The starting design is a 92-residue minibinder that lays two helices against a largely helical target, the putative catalytic core domain-containing protein of the MazG NTP pyrophosphohydrolase type from Sphaerotilaceae.

Target sequence: MATNYTAKQLCELAAELDAMAEALPVDAPGGEGKEYYKWCQALGGAASNLRLMAVQDIMADTSDPLSEIILATSEAKRTIARLKKFTRSVELIGDVLLLSTVIWLRKWSLVSPTFKELRADLKG

Starting design: GKSPEEIIKKKKKLMKDAREEALDEYQKAYKEAMKEIEKVVDEAEEGGGEPDSEEIKELKKKVLKILEKLMDKKIKIKKKLKDELEKVLNLN

The predicted pose of the binder on its target:
Amino acid sequence: MATNYTAKQLCELAAELDAMAEALPVDAPGGEGKEYYKWCQALGGAASNLRLMAVQDIMADTSDPLSEIILATSEAKRTIARLKKFTRSVELIGDVLLLSTVIWLRKWSLVSPTFKELRADLKG
Amino acid sequence: GKSPEEIIKKKKKLMKDAREEALDEYQKAYKEAMKEIEKVVDEAEEGGGEPDSEEIKELKKKVLKILEKLMDKKIKIKKKLKDELEKVLNLN
């Protein structure tokens, strides 16, 4: 089953990744700030990858609409900003980075299981 | 000392070299990430289904390690460029 990932939606997801990077507490003590800084860079890179994809609409061979992924990514961003707990933040950042990488590399069969993991971590 | 034209030329070469090095590291990292992703896809196809949560968590760890190494390399490349530019521009 396939769904359309529009250029606008890909840009929206990229914007959510940039916003997530901006929410990371890079000034945190104890070495956590350095890790957050690296994840800021990784999120920025992922956003750039998605924007490179967004030159055209893409027929994605997955049943997961990009609108649902955007909403979950926005929720992950808000969860990180609210809790500011390093372990939980890295968990959610990791889910989002893997999902965006799977999309960017067009490995559609992994979108659903990766998205399931993000949703599971949002509940925990 | 050095003419403005010589300084501009050295600056451009240093920036070009750093960009090329970073692009090379970027390409290597995503090639490695693609290999890990393809292993999981191939194993799931042999089993006739989707990867489970445990397989996705393991893939996540591997891909995140690849991306972390890439970010470490990019940070080092930026620092090296900054140091080299300061020498060319006579900054202390």
């Amino acid at each position: 089953m396939a769904t359309n990932y529009t250029a606008k939606q890909l840009c929206e997801l990229a914007a959510e990744l940039d916003a997530m990077a901006e929410a990371l507490p890079v000034d945190a003590p104890g070495g956590e700030g350095k890790e957050y800084y690296k994840w800021c860079q990784a999120l920025g890179g992922a956003a750039s990858n998605l924007r490179l994809m967004a030159v055209q609409d893409i027929m994605a061979d997955t049943s997961d609409p990009l609108s649902e992924i955007i909403l979950a990514t926005s929720e992950a961003k808000r969860t990180i900003a609210r809790l500011k707990k390093f372990t939980r933040s890295v968990e959610l950042i990791g889910d989002v980075l893997l999902l965006s990488t799977v999309i960017w590399l067009r490995k559609w069969s992994l979108v659903s299981p990766t998205f399931k993991e993000l949703r599971a971590d949002l509940k925990g | 000392g050095k003419s403005p034209e010589e300084i501009i030329k050295k600056k451009k070469k240093l920036m070009k070299d750093a960009r090329e090095e970073a692009l090379d590291e970027y390409q290597k990292a995503y090639k490695e990430a693609m290999k890990e992703i393809e292993k999981v896809v191939d194993e799931a196809e042999e089993g006739g289904g989707e990867p489970d949560s445990e397989e996705i968590k393991e893939l996540k760890k591997k891909v995140l390690k690849i991306l972390e190494k890439l970010m470490d390399k990019k940070i080092k490349i930026k620092k090296k460029l900054k140091d080299e530019l300061e020498k060319v521009l006579n900054l202390n």

The binder's first helix runs past target residues Asn49, Trp104, Lys107 and Leu110. Its second helix lies along a track that passes from target Glu117, over Leu98, to Trp39 and Lys38. All structures and changes in binding described here are computed predictions, not laboratory measurements. Every replacement is made in the binder, and each mutant is compared with the parent sequence, meaning the best design up to that point.

The Lys74Tyr mutant's affinity is estimated to be higher than that of the starting design. Lys74, in the second helix, has no steady target contact, and the tyrosine only grazes target Gln41. The first helix also changes its contacts, gaining links to target Lys107 and Ser109 while losing packing against Thr101, Trp104 and Leu105. The benefit may therefore be indirect. This mutant becomes the parent sequence.

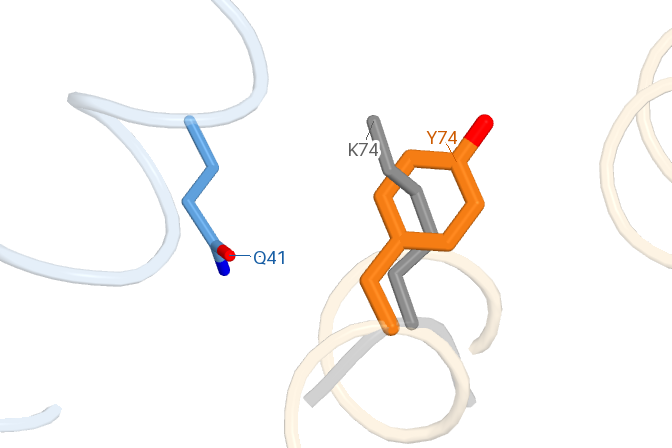
Lys74Tyr near target Gln41, with the old side chain in gray, the new one in orange and the target in blue. The close-ups each come from a single predicted structure, whose polar contacts are dashed; some don't hold up in repeat predictions, and the text doesn't count them.

One would expect the Ile8Tyr/Leu64Met mutant to bind more tightly than the parent sequence. Position 8, in the first helix, makes no steady target contact with either side chain. In the second helix, Leu64 packs against target Trp39, Gly94 and Leu97, and methionine keeps Trp39 and Gly94. Its flexible, nonpolar chain may fit well beside the tryptophan ring, although neither replacement can be credited alone. Meanwhile, binder Tyr26 engages target Asn49 and binder Tyr30 regains Thr101, as the recently gained links to Lys107 and Ser109 lapse. Both replacements join the parent sequence.

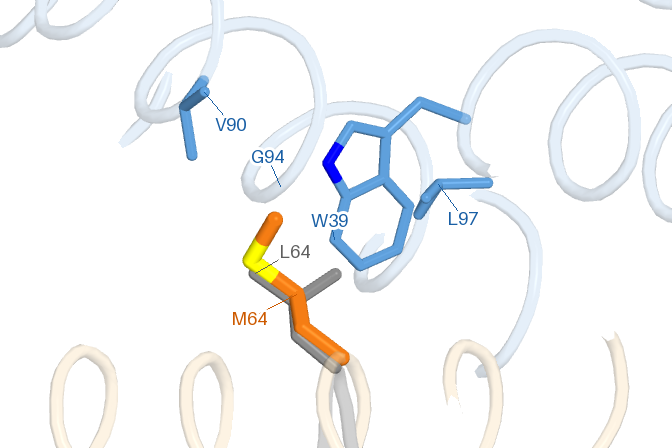
Leu64Met among target Trp39, Val90, Gly94 and Leu97.

The Met34Trp mutant's predicted grip is no tighter or looser than before. Both side chains reach from the first helix to target Leu105 and Lys107. The larger ring finds no new partner, and methionine stays.

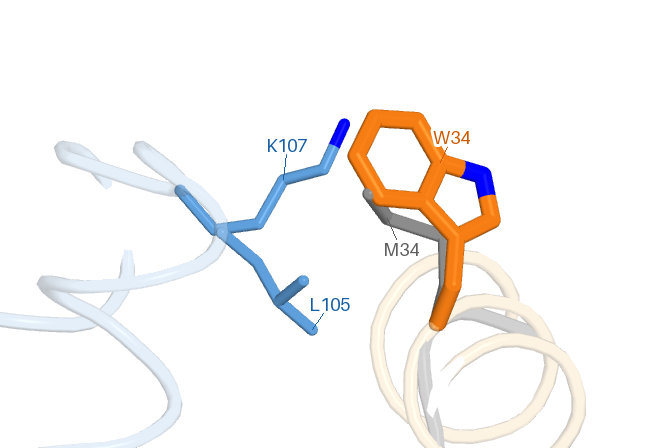
Met34Trp beside target Leu105 and Lys107.

The Glu5Arg mutant's affinity is estimated to be close to that of the parent sequence. The charge reverses near the start of the first helix, where neither residue holds a target contact. It is not carried forward.

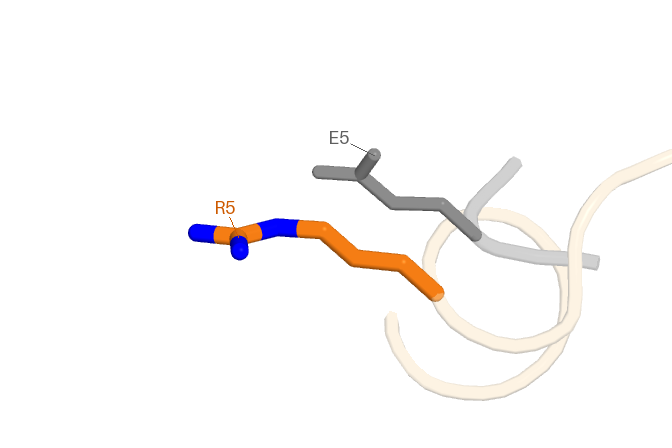
Glu5Arg, with no target residue close enough to draw.

One would expect the Glu38Asp mutant to bind about as tightly as the parent sequence. Aspartate is one methylene shorter but preserves the first helix's salt bridge to target Lys107, suggesting that either acid has enough reach. Glutamate remains.

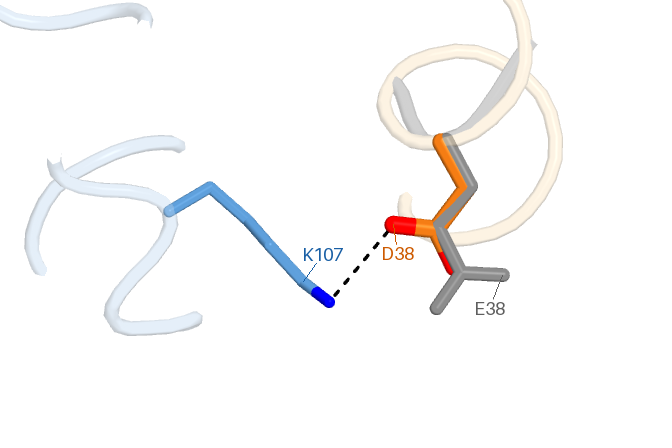
Glu38Asp opposite target Lys107.

The Glu6Gln mutant's modelled grip is essentially unchanged. This first-helix position has no steady contact as either acid or amide, so removing its charge costs no interaction with the target. The parent sequence stands.

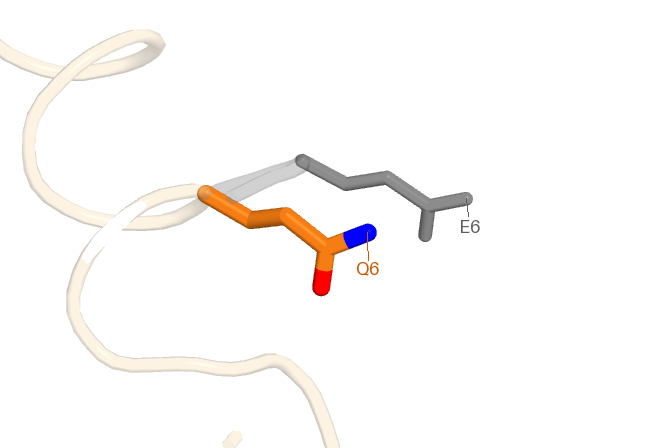
Glu6Gln, with no target residue nearby.

For Glu5Arg/Lys12Asn, the estimated affinity is near that of the parent sequence. Both first-helix positions stay clear of the interface before and after replacement, and neither change is kept.

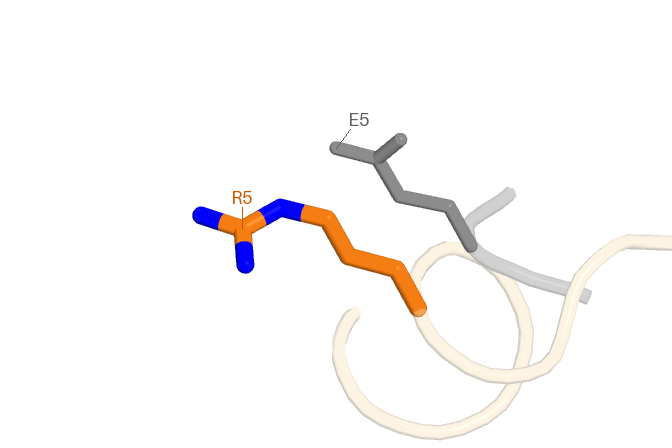
Glu5Arg from the double mutant, with no target residue in range.

One would expect the Lys60Leu/Asp72Glu mutant to bind far more weakly than the parent sequence. In the parent's second helix, Lys60 forms salt bridges with target Glu91, Asp95 and Asp121, while Asp72 pairs with target Lys38. The mutant cannot be placed on the target with confidence, so its contacts are unknown. Leucine cannot balance an acidic cluster, whereas glutamate preserves the charge at position 72. This makes the lost lysine the likelier cause, though the pair does not prove it. Both replacements are dropped.

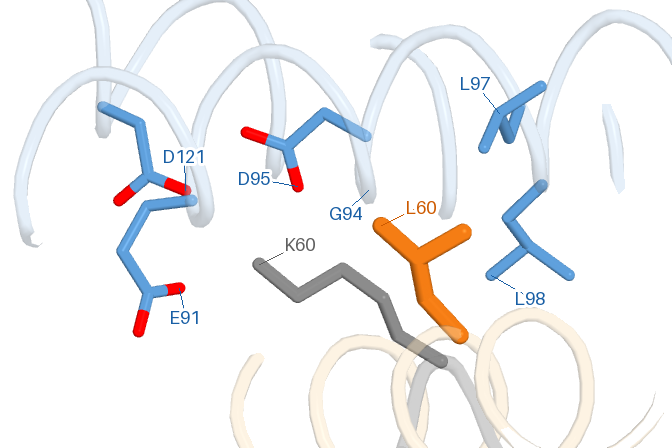
Lys60Leu laid onto the earlier design's pose, near target Glu91, Asp95, Leu98 and Asp121.

The Ile75Met mutant's computed grip matches that of the parent sequence. Either nonpolar side chain merely brushes target Gln41 from the second helix, and isoleucine is retained.

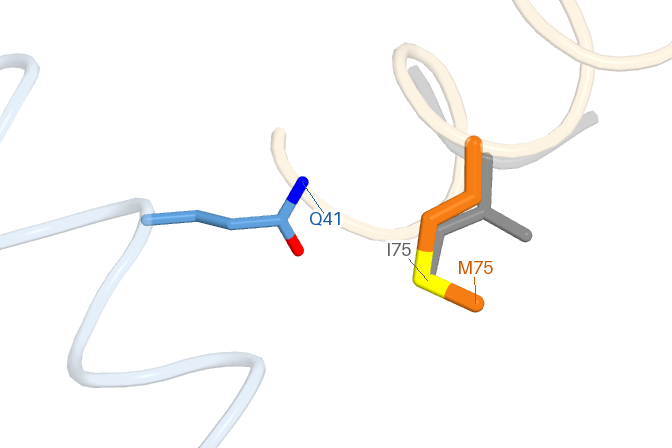
Ile75Met near target Gln41.

The Ser3Thr/Glu68His mutant's affinity is estimated to be similar to that of the parent sequence. Position 3, in the opening loop, has no steady contact either way. Glu68, in the second helix, packs against target Lys38 and Trp39 and forms a salt bridge with Lys38, but it also lies near the like charge of target Glu35. Histidine keeps the packing and trades the salt bridge for a hydrogen bond to Glu35. Gains and losses may cancel, even with extra packing by binder Met64 and Ile75. Neither replacement is adopted.

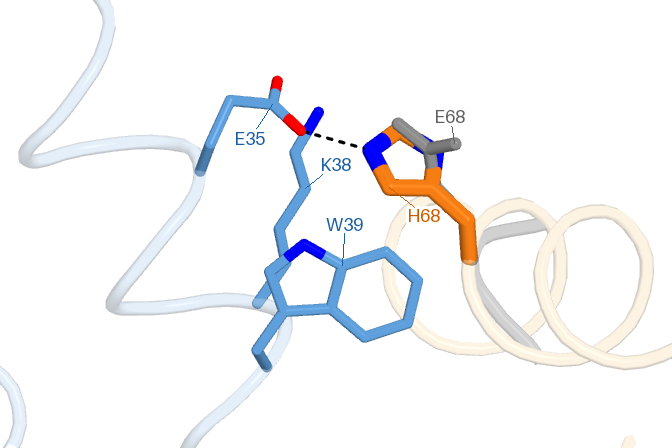
Glu68His beside target Glu35, Lys38 and Trp39.

One would expect Lys78Thr to leave the binder much more weakly attached. Lys78, in the second helix, only skims target Gln41, and threonine has no steady contact. Farther away, binder Lys57 loses its salt bridge to target Glu117, while binder Glu38 gains packing on Lys107. These contacts do not readily explain so large an effect, although β-branched threonine is less suited to a helix than lysine. Lysine stays.

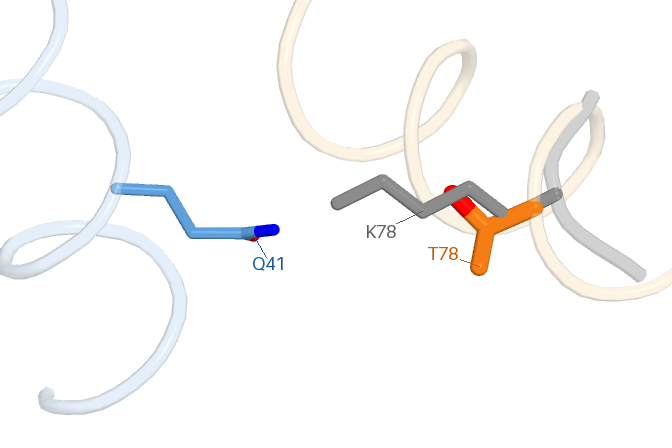
Lys78Thr near target Gln41.

The Tyr26Gln/Tyr30Trp mutant's predicted grip is looser than before. Both first-helix tyrosines hydrogen-bond to target Asn49, and Tyr26 also packs against it. Gln26 makes no steady contact, while Trp30 preserves the packing of Tyr30 on target Thr101 and Trp104 but not its hydrogen bond. Losing the hold on Asn49 is a plausible cause, and both tyrosines are kept.

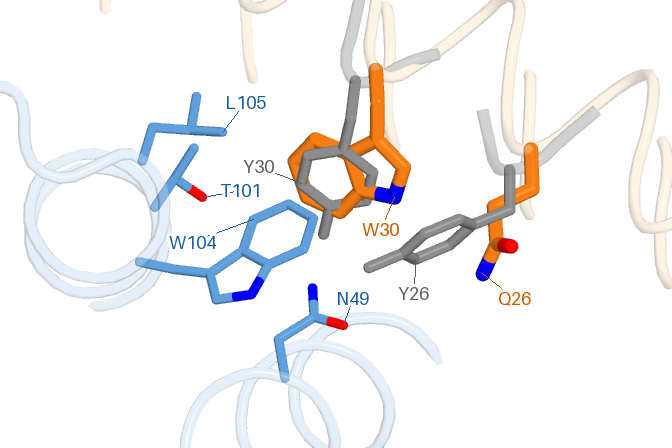
Tyr26Gln and Tyr30Trp with target Asn49, Thr101, Trp104 and Leu105.

The Leu59Asp mutant's affinity is estimated to be far below that of the parent sequence. Leu59 packs from the second helix against target Leu98, which the short aspartate hardly reaches. A carboxylate probably pays heavily for shedding water beside this nonpolar surface. The first helix also loses contacts with target Asn49 and Thr101 and gains others with Lys107 and Leu110. The replacement is discarded.

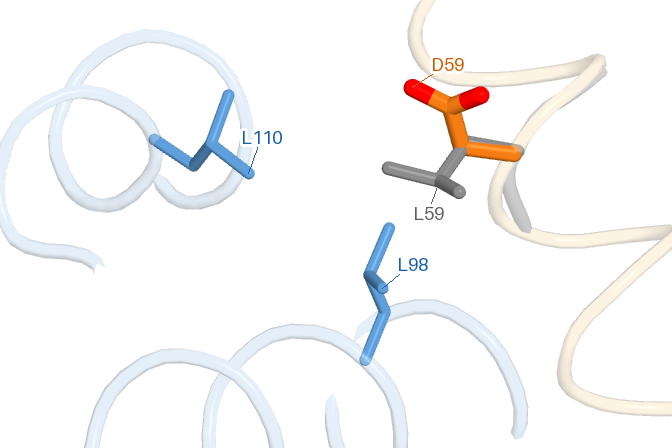
Leu59Asp with target Leu98 and Leu110.

One would expect the Glu68Ala mutant to hold the target about as tightly as the parent sequence. Alanine still touches target Trp39, but it gives up both the attraction to Lys38 and the repulsion from Glu35. As with histidine, the result suggests that the glutamate contributes little overall. The parent sequence is unchanged.

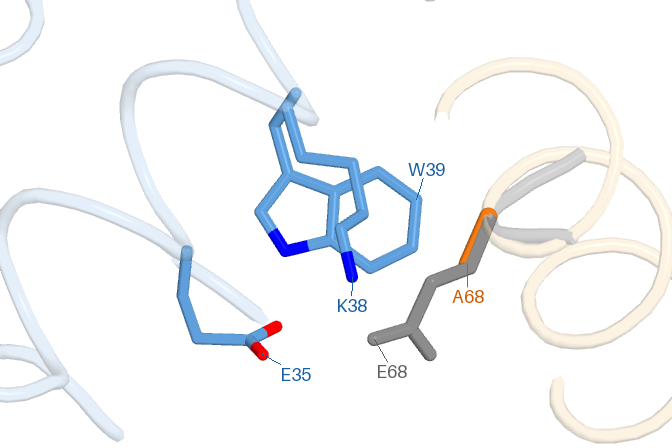
Glu68Ala near target Glu35, Lys38 and Trp39.

The Leu59Glu mutant's modelled grip is much looser than before. Unlike aspartate, glutamate is long enough to pack on target Leu98 as leucine does, yet the first helix's contacts shift just as they do with aspartate. The two acids together point to charge, more than reach, as the difficulty. Leucine remains.

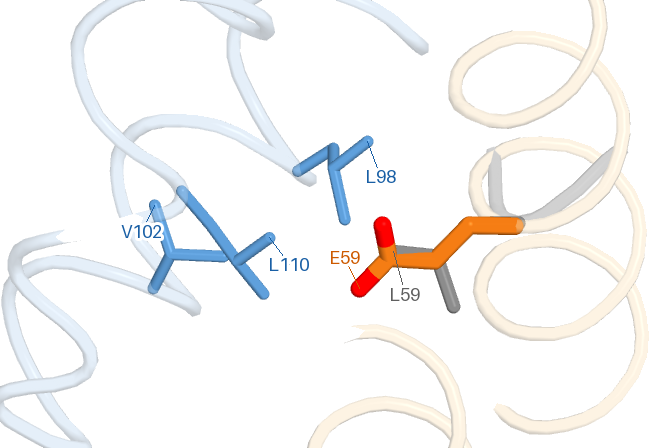
Leu59Glu with target Leu98, Val102 and Leu110.

The Tyr30Gln/Lys60Ile mutant's affinity is estimated to be far lower than that of the parent sequence. Gln30 still meets target Trp104 but loses Asn49 and Thr101. Ile60 keeps the packing on target Gly94 and Asp95 and adds Leu98, which binder Val63 no longer contacts, but all the lysine's salt bridges disappear. The result again suggests that the acidic cluster needs a positive partner, although the lost tyrosine may share the responsibility. Neither replacement is kept.

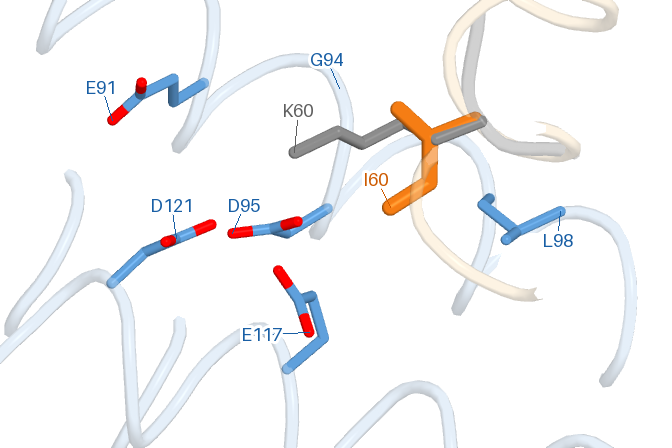
Lys60Ile near target Glu91, Asp95, Leu98 and Asp121.

One would expect the Asp72Thr mutant to bind much as the parent sequence does. A hydrogen bond to target Lys38 replaces the salt bridge, and binder Ile75 picks up target Tyr37. Position 72 evidently needs no charge, which lends indirect support to Lys60Leu as the costly part of Lys60Leu/Asp72Glu. Aspartate is retained.

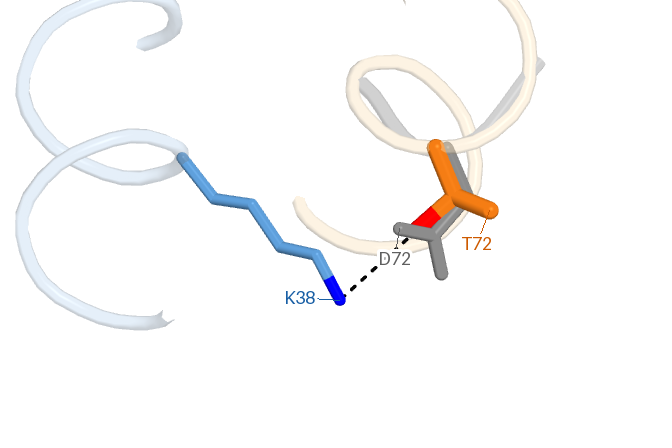
Asp72Thr opposite target Lys38.

The best design overall is Ile8Tyr/Leu64Met/Lys74Tyr. It has a confidently modelled interface and is predicted to bind far more tightly than the starting design.

Final design: GKSPEEIYKKKKKLMKDAREEALDEYQKAYKEAMKEIEKVVDEAEEGGGEPDSEEIKELKKKVMKILEKLMDKYIKIKKKLKDELEKVLNLN

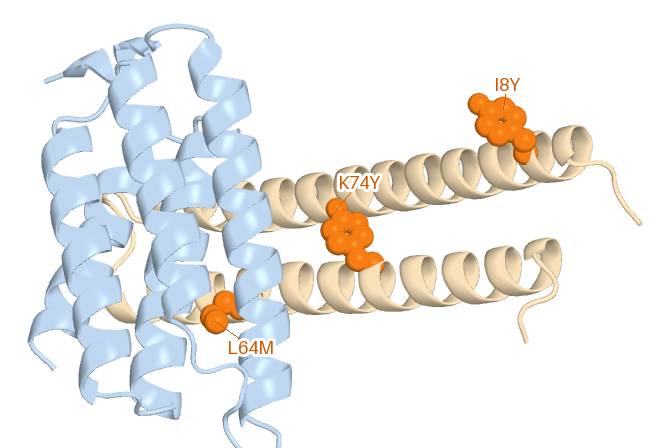
The final complex, with the target in pale blue, the binder in pale orange and side chains that differ from the start as orange spheres.

For this target, the predictions favor a nonpolar side chain at binder position 59, against target Leu98, and a lysine at 60, facing target Glu91, Asp95 and Asp121. They also favor tyrosines at 26 and 30, whose rings supply packing while their hydroxyls can hydrogen-bond to target Asn49. The evidence for positions 26, 30 and 60 comes only from double mutants. Tyrosine at 74 is favored, as is methionine at 64, beside target Trp39, in combination with tyrosine at 8.

There is more freedom elsewhere on the binder. Position 34 accepts either large nonpolar residue tried, 38 takes either acid opposite target Lys107, and 68 and 72 can do without their salt bridges to target Lys38. The predictions argue against an acid at 59, against stripping the hydrogen bonds to Asn49, against a nonpolar residue facing the acidic cluster, and against threonine at 78, despite that position's slight contact with the target.